# A minibinder against a Streptomyces DUF6415 protein

Target, a DUF6415 family natural product biosynthesis protein from Streptomyces: MAAALVTAEQQCPSLDIGSLRSAARRLLADEAELPSEGELETLTLQMRGHLMLAIPVVEALADRFPEDDVPSACAHAAAMEARIRLGLEPRRGLPAQVAHAQRLARSVNALCDHYENLSGGQPVVLDPERAALLDLWNHCIHCETCTTRDGEGVNANLPCAAAERLYGVYRRAAGVSGVRP

Starting minibinder, 67 residues: RERVSYILKATESGQPIAVPSEEERRRIEEIARLQEELIEKMRGLSFEEAQKESRSFIDTAYRILYR

Here is the predicted structure of the unmutated complex.
Amino acid sequence: MAAALVTAEQQCPSLDIGSLRSAARRLLADEAELPSEGELETLTLQMRGHLMLAIPVVEALADRFPEDDVPSACAHAAAMEARIRLGLEPRRGLPAQVAHAQRLARSVNALCDHYENLSGGQPVVLDPERAALLDLWNHCIHCETCTTRDGEGVNANLPCAAAERLYGVYRRAAGVSGVRP
Amino acid sequence: RERVSYILKATESGQPIAVPSEEERRRIEEIARLQEELIEKMRGLSFEEAQKESRSFIDTAYRILYR
């Protein structure tokens, strides 16, 4: 019998949020004792392992949302940042190594927060006016025309039809929101 | 580039940011203040002014975050 209609795509991977947060708390709680050099090495490996597990889970969950969904975009950014942090090596010395482990732990907590927000949280509803401005600004960040510099390194202020369209969306939203002179 | 976009979106939507240090938190708060000021300013701007102000804000946010 080979009626396997259930695929990996139909099953959402899950995270043990409580376990991950508990591990991160060991490094981040206000009353946490400074770890010994040996304990710090163990905690760092633990945080790295947690990130290696959490990152693909959060990415897969975020991929289930539309590209313009703000919460899922933020989750993707957090996962990308965590991947970058995994690739960094701290400077020698206990203070730098503690700070590195703490940065990893903050990423663990952030990914846990994103997991909860996306898997069962309430929808985030932005004011349409503010949402339109975010779209415009995100465009200004990524668009080749909008980021073009002149020979002196200053933004060339080139005309951009996409920016004009996004401004039109903003203006319409601002009018609907009832903003009056 | 992606970090600036993330910060703006996270600030407006209340999403988590994994802040690496107190200095980074202060920089993000400074950007958030400028973002709010621009939102108010935008209501009185033409498209040409809005485009220029938006591009200037993005440059400023980048400089704050990476100074």

The site was largely helical. The binder's first helix and the loop after it lay along target residues including Cys74, Glu81, Arg85 and Arg106. Its second and third helices gathered around target Trp137 and reached Arg130, Ile141, Tyr167 and the loop containing Asn155 to Leu158.

All structures and outcomes here were computed predictions, untested by experiment. Each variant was made from the running best and compared with it, beginning with the starting design.

## Helix 3 and the surrounding contacts

For binding to the target, Leu45Met with Arg55Leu was predicted to be very harmful. Binder Leu45 had made a backbone hydrogen bond to target Tyr167, while Arg55 had rested against target Cys146, Asn155 and Asn157 and hydrogen-bonded to the Leu158 backbone. A leucine side chain cannot supply that last bond, a plausible cause, though the variant could not be placed reliably on the target.

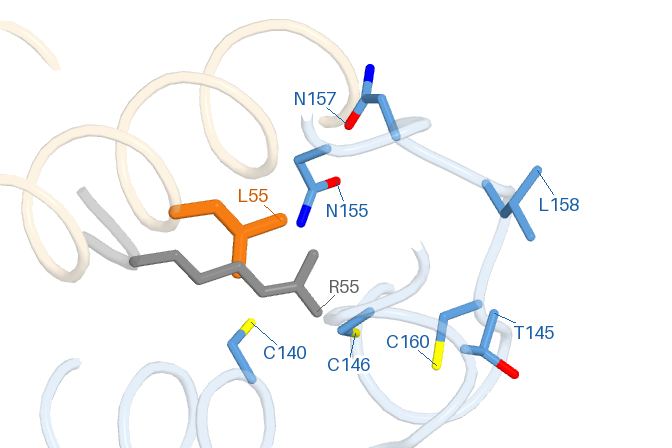
Arg55Leu near target Cys146, Asn155, Asn157 and Leu158, with the old side chain gray, the new one orange and target residues blue. The close-ups each come from a single predicted structure, whose polar contacts are dashed; only those that persist from model to model count as bonds in the text.

Once Ala18Glu and Leu45Phe were introduced, the binder was expected to bind more loosely. Phe45 kept the backbone bond to target Tyr167, but Glu18 lost alanine's backbone bond to target Arg85 and found no stable partner. The binder also sat differently, making the cause hard to localize.

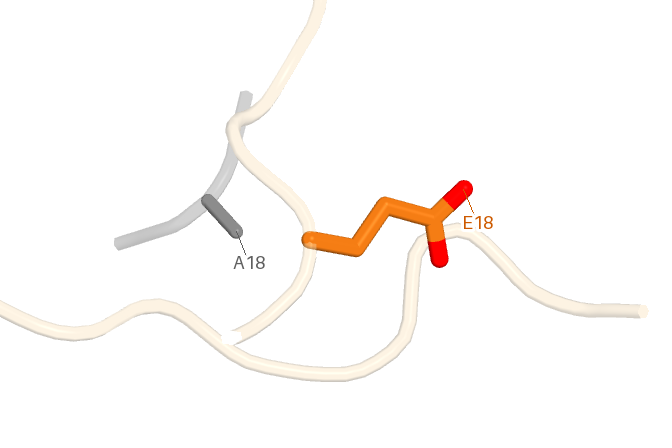
Ala18Glu, with the old binder laid onto the new pose and no target residue near enough to draw.

With Gln35Met and Arg55Tyr, the binder's modelled hold on the target loosened greatly. Binder Gln35 had lain against target Trp137, and no dependable arrangement emerged for the variant. A rigid tyrosine ring may have fitted the target's Asn155 loop less well than flexible arginine, although either change could have been responsible.

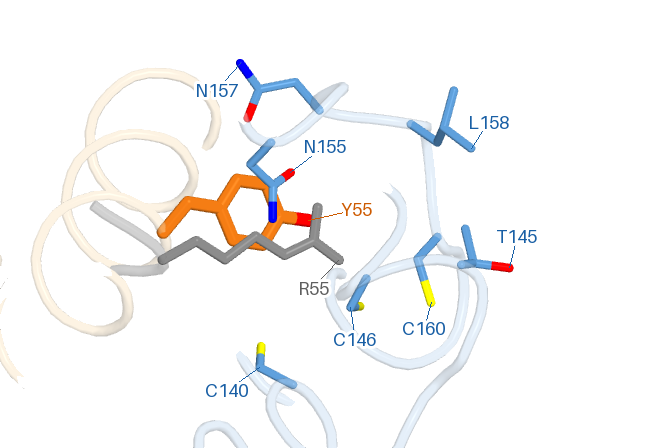
Arg55Tyr beside target Cys146, Asn155, Asn157 and Leu158.

Following Phe47Leu and Ser54Gly, the complex showed severely impaired predicted binding, and its geometry became uncertain. Binder Phe47 had covered target Ala163, Glu164 and Tyr167, and Ser54 had hydrogen-bonded to target Trp137. Leucine offers less surface, while glycine removes the hydroxyl and tends to destabilize helices, so both may have contributed.

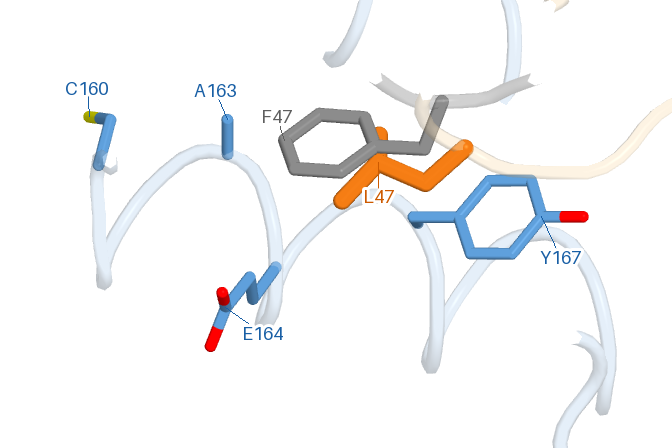
Phe47Leu beside target Ala163, Glu164 and Tyr167.

The combination of Ser13Arg, Ser54Lys and Arg55Leu was very harmful to computed binding. Binder Ser13 had grazed a nonpolar target patch of Val70, Cys74, Val124 and Leu126, an unlikely home for a long, charged residue. The other changes removed the side chains that had bonded to target Trp137 and Leu158. Without a trustworthy pose, the new contacts remained unknown.

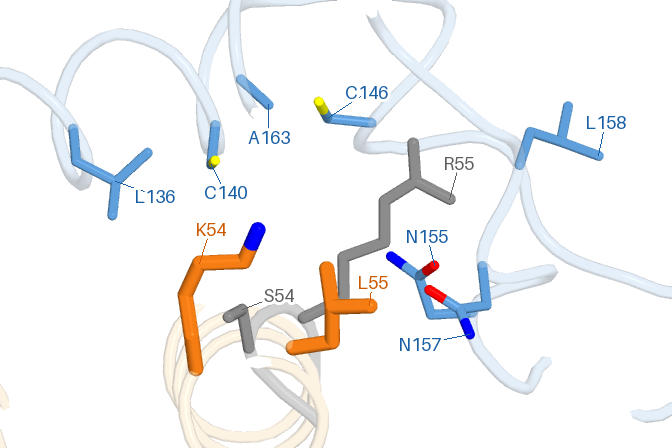
Arg55Leu and Ser54Lys near target Leu136, Cys140, Cys146 and Leu158.

## Around target Trp137

Once it carried Ser13Thr and Leu38Tyr, the binder was predicted to bind far more loosely, with no well-defined position on the target. Binder Leu38 had leaned on target Trp137, where tyrosine may have been too bulky. Threonine's branching could also have disturbed helix 1.

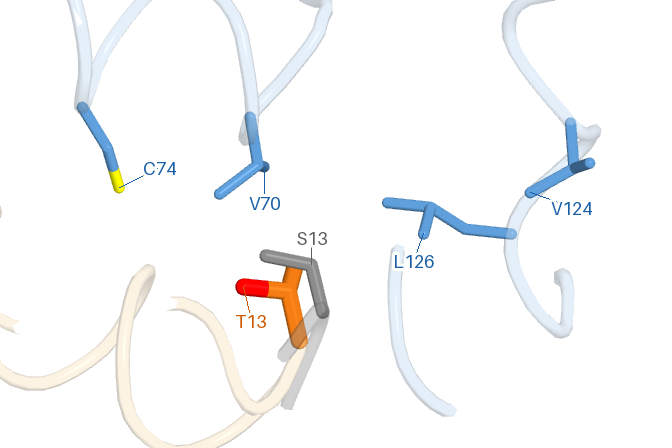
Ser13Thr facing target Val70, Cys74, Val124 and Leu126.

With Val19Glu and Ser54Val, the predicted hold loosened. Glu19 made a backbone hydrogen bond to target Arg106, which valine had only brushed, and Val54 traded serine's bond to target Trp137 for packing against Cys140. Elsewhere, binder Arg43 lost its salt bridge to target Glu129 and binder Met42 its backbone bond to target Tyr170. These losses may have outweighed the gains, and the starting design remained the running best.

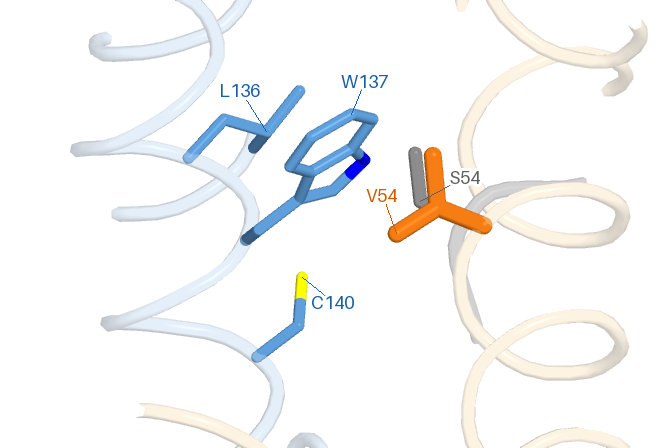
Ser54Val next to target Leu136, Trp137 and Cys140.

Following Ser5Ala, Val19Tyr and Ile39Phe, the complex showed improved predicted binding, and this variant became the running best. Phe39 retained isoleucine's contacts with target Arg130, Leu133 and Trp137 and added Leu134, suggesting that the ring covered this largely nonpolar surface more fully. Tyr19 reached target Met80, while Ala5 gave up serine's hydrogen bond to target Asn138. The binder also shifted, bringing its Ile31 and Ala32 against target Met52 and Pro56, so no single change could be credited.

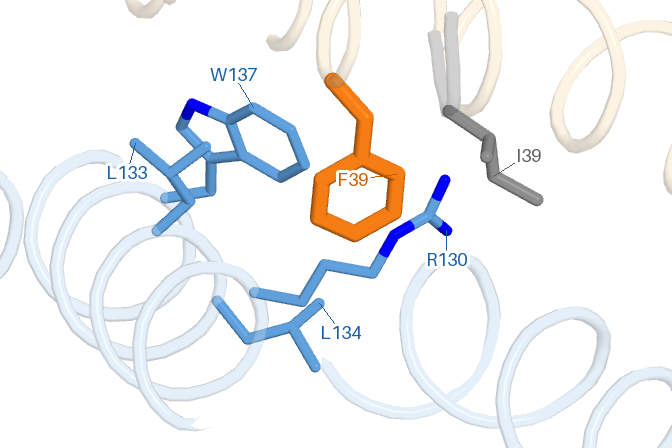
Ile39Phe among target Arg130, Leu133, Leu134 and Trp137, with the old binder laid onto the new pose.

## The target's arginine patch and Ile141

For predicted binding, Lys9Arg with Pro20Asp was beneficial, and both were carried forward. Binder Lys9 had lacked a steady partner, whereas Arg9 hydrogen-bonded to target Asn138. Pro20 had been lying against target Met80, Arg83 and Ile84. Asp20 instead formed a salt bridge with target Arg85, packed against Arg103 and made a backbone bond to Arg106. A negative charge plausibly suited this basic patch, though the pose moved again and binder Tyr19 left target Met80.

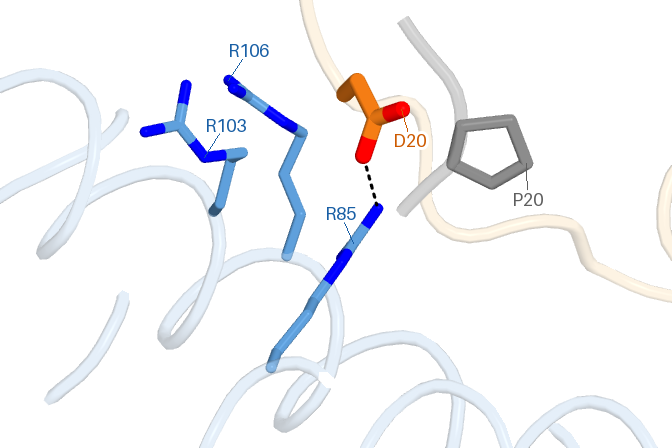
Pro20Asp with target Arg85, Arg103 and Arg106, the old binder overlaid on the new pose.

Once Val4Leu and Leu45Tyr were added, the binder was expected to bind much as before, and neither was kept. Leu4 rested on target Ile141, which valine had only skimmed, but binder Leu8 lost contact with target Trp137. Tyr45 preserved the bond to target Tyr167, consistent with an interaction made through the backbone.

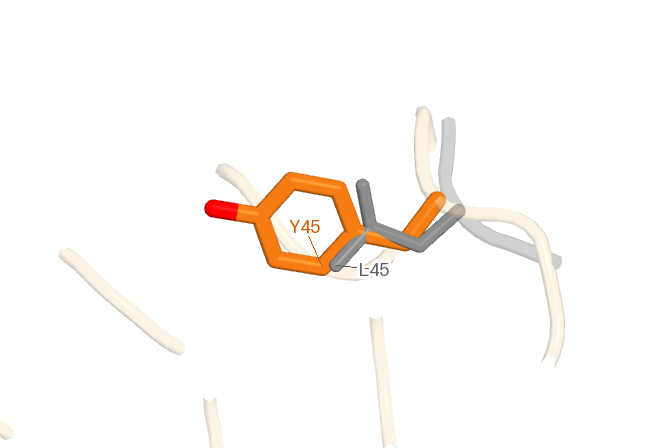
Leu45Tyr, with no target residue close enough to show.

With Lys52Ala and Ile58Val, the modelled hold was essentially unchanged, and the running best stood. Binder position 52 hardly reached target Asn157 with either side chain. Val58 lay against target Ile141 as isoleucine had, so a slightly smaller nonpolar residue appeared sufficient.

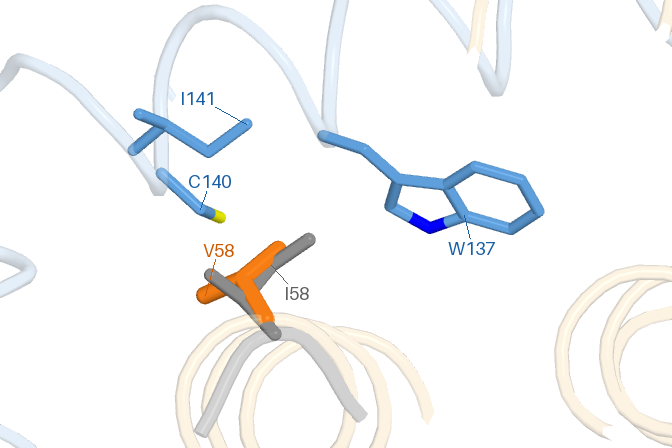
Ile58Val beside target Trp137, Cys140 and Ile141.

Following Ala10Glu and Arg55Lys, computed binding was greatly impaired. Glu10 made fuller contact with target Cys74 than alanine had, while binder Ala18 lost its backbone bond to target Arg85. Lys55 still touched target Cys146 and Asn155 but lost the Asn157 contact and the bond to Leu158. Positive charge alone may therefore have been insufficient at position 55, although Glu10 could have shared the blame.

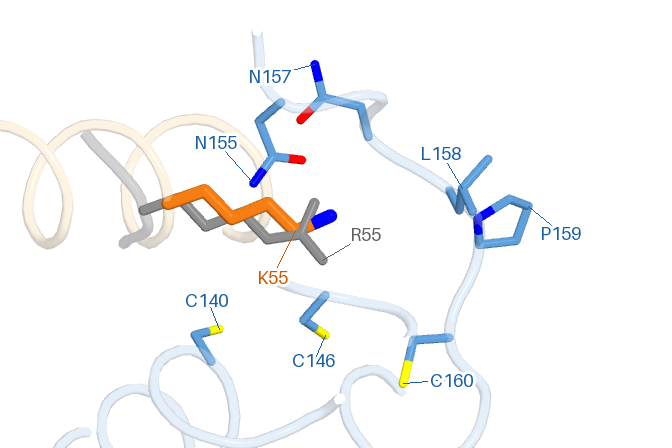
Arg55Lys near target Cys146, Asn155, Asn157 and Leu158.

## Helix 1 and its flanking loops

Arg1Ile together with Ser13Ala was beneficial for predicted binding and gave the new running best. Binder Arg1 had been grazing target Ile141, whereas Ile1 settled against target Met80, a reasonable nonpolar pairing. Ala13, like serine, only brushed the target's Val70 patch, so its contacts explained little, though alanine may have steadied the helix. Binder Arg9 gained contact with target Val70, while binder Glu2 met target Ile141 and lost its hydrogen bond to His142.

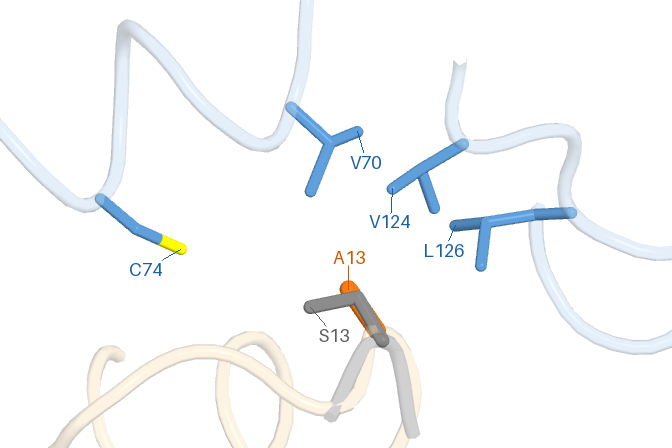
Ser13Ala facing target Val70, Cys74, Val124 and Leu126.

Once Glu2His and Tyr62Trp were in place, the binder was predicted to bind about as before, and they were not retained. Glu2 had lain against target Ile141 and His142, but His2 only skimmed His142. Trp62 lost tyrosine's contact with target Ile141, and binder Ile1 left target Met80. The contacts did not explain why these losses cost so little.

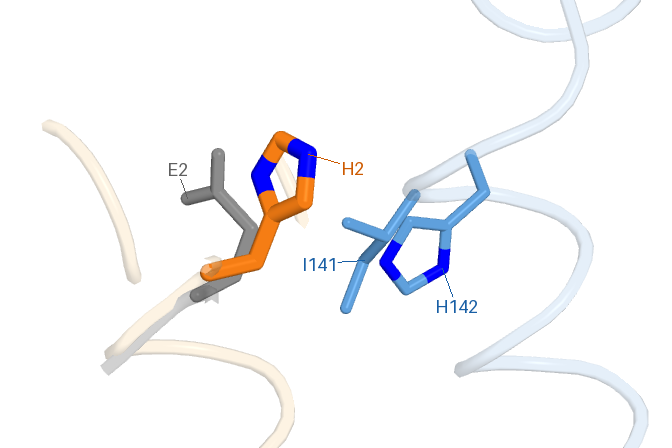
Glu2His beside target Ile141 and His142.

With Ala5Met, Ser46Asp and Ile58Leu, the computed hold loosened. Met5 pressed against target Trp137, Asn138 and Ile141, where alanine had made little contact, and Leu58 added target Trp137 and Cys140 to the existing Ile141 contact. Asp46, like serine, scarcely reached target Tyr167. The extra packing may have displaced the binder's N-terminus, since Ile1 moved from target Met80 to Ile141 and Glu2 lost its packing.

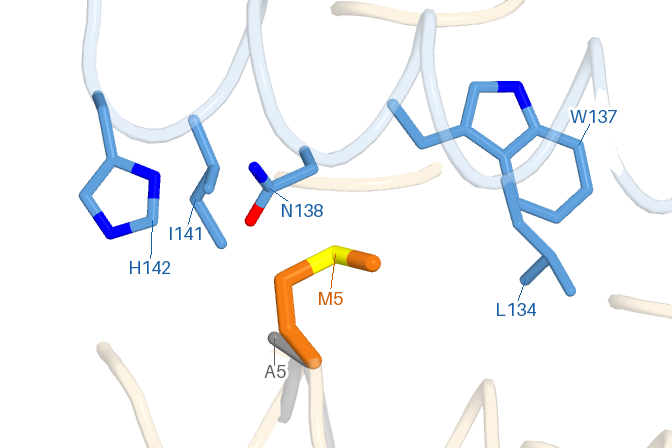
Ala5Met among target Trp137, Asn138, Ile141 and His142.

Following Ala18Asp and Met42Tyr, the complex showed sharply impaired predicted binding. Binder Ala18 had nestled against target Arg106 and Ser107, with a backbone bond to Arg85. Asp18 replaced these contacts with a salt bridge to Arg85 but came close to target Glu81, which probably repelled it. Tyr42 still lay against target Leu133 and Tyr170, yet both it and binder Arg43 lacked the earlier backbone bonds to Tyr170.

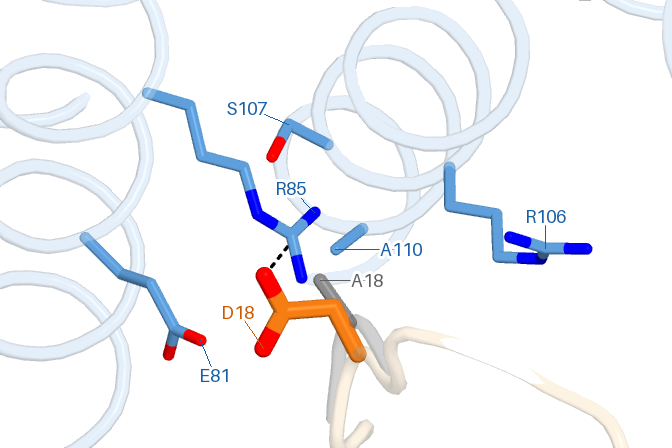
Ala18Asp near target Glu81, Arg85, Arg106 and Ser107.

## The whole interface

The overall best design carried Arg1Ile, Ser5Ala, Lys9Arg, Ser13Ala, Val19Tyr, Pro20Asp and Ile39Phe. It was predicted to bind far better than the starting design, with a confidently modelled interface.

Final sequence: IERVAYILRATEAGQPIAYDSEEERRRIEEIARLQEELFEKMRGLSFEEAQKESRSFIDTAYRILYR

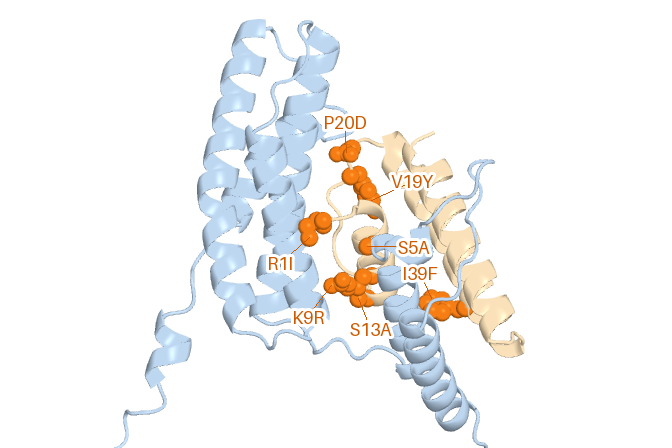
The final complex, with the target pale blue, the binder pale orange and side chains that differ from the start as orange spheres.

The predictions favored a binder that surrounded target Trp137 with nonpolar Leu8, Leu38, Phe39 and Phe57, supported by Gln35 and a small hydrogen-bonding serine at 54. They also favored aromatic Phe47 against target Tyr167, Met42 against target Tyr170, and Arg55 reaching the target's Leu158 backbone. Every variant that replaced binder Ser54 or Arg55 fared worse, although none tested either change alone.

Around that core, the favored design matched the target's charges, pairing binder Asp20 with target Arg85 and Arg103, binder Glu12 and Glu36 with target Arg130, and binder Arg43 with target Glu129. It kept small alanines at binder positions 5, 13 and 18, and some variation appeared tolerable at 2, 4, 45, 52, 58 and 62. With the caveat that changes always came in groups, the predictions argued against an acid at 18, tyrosine at 38 or 42, and extra packing gained at the expense of existing hydrogen bonds and salt bridges.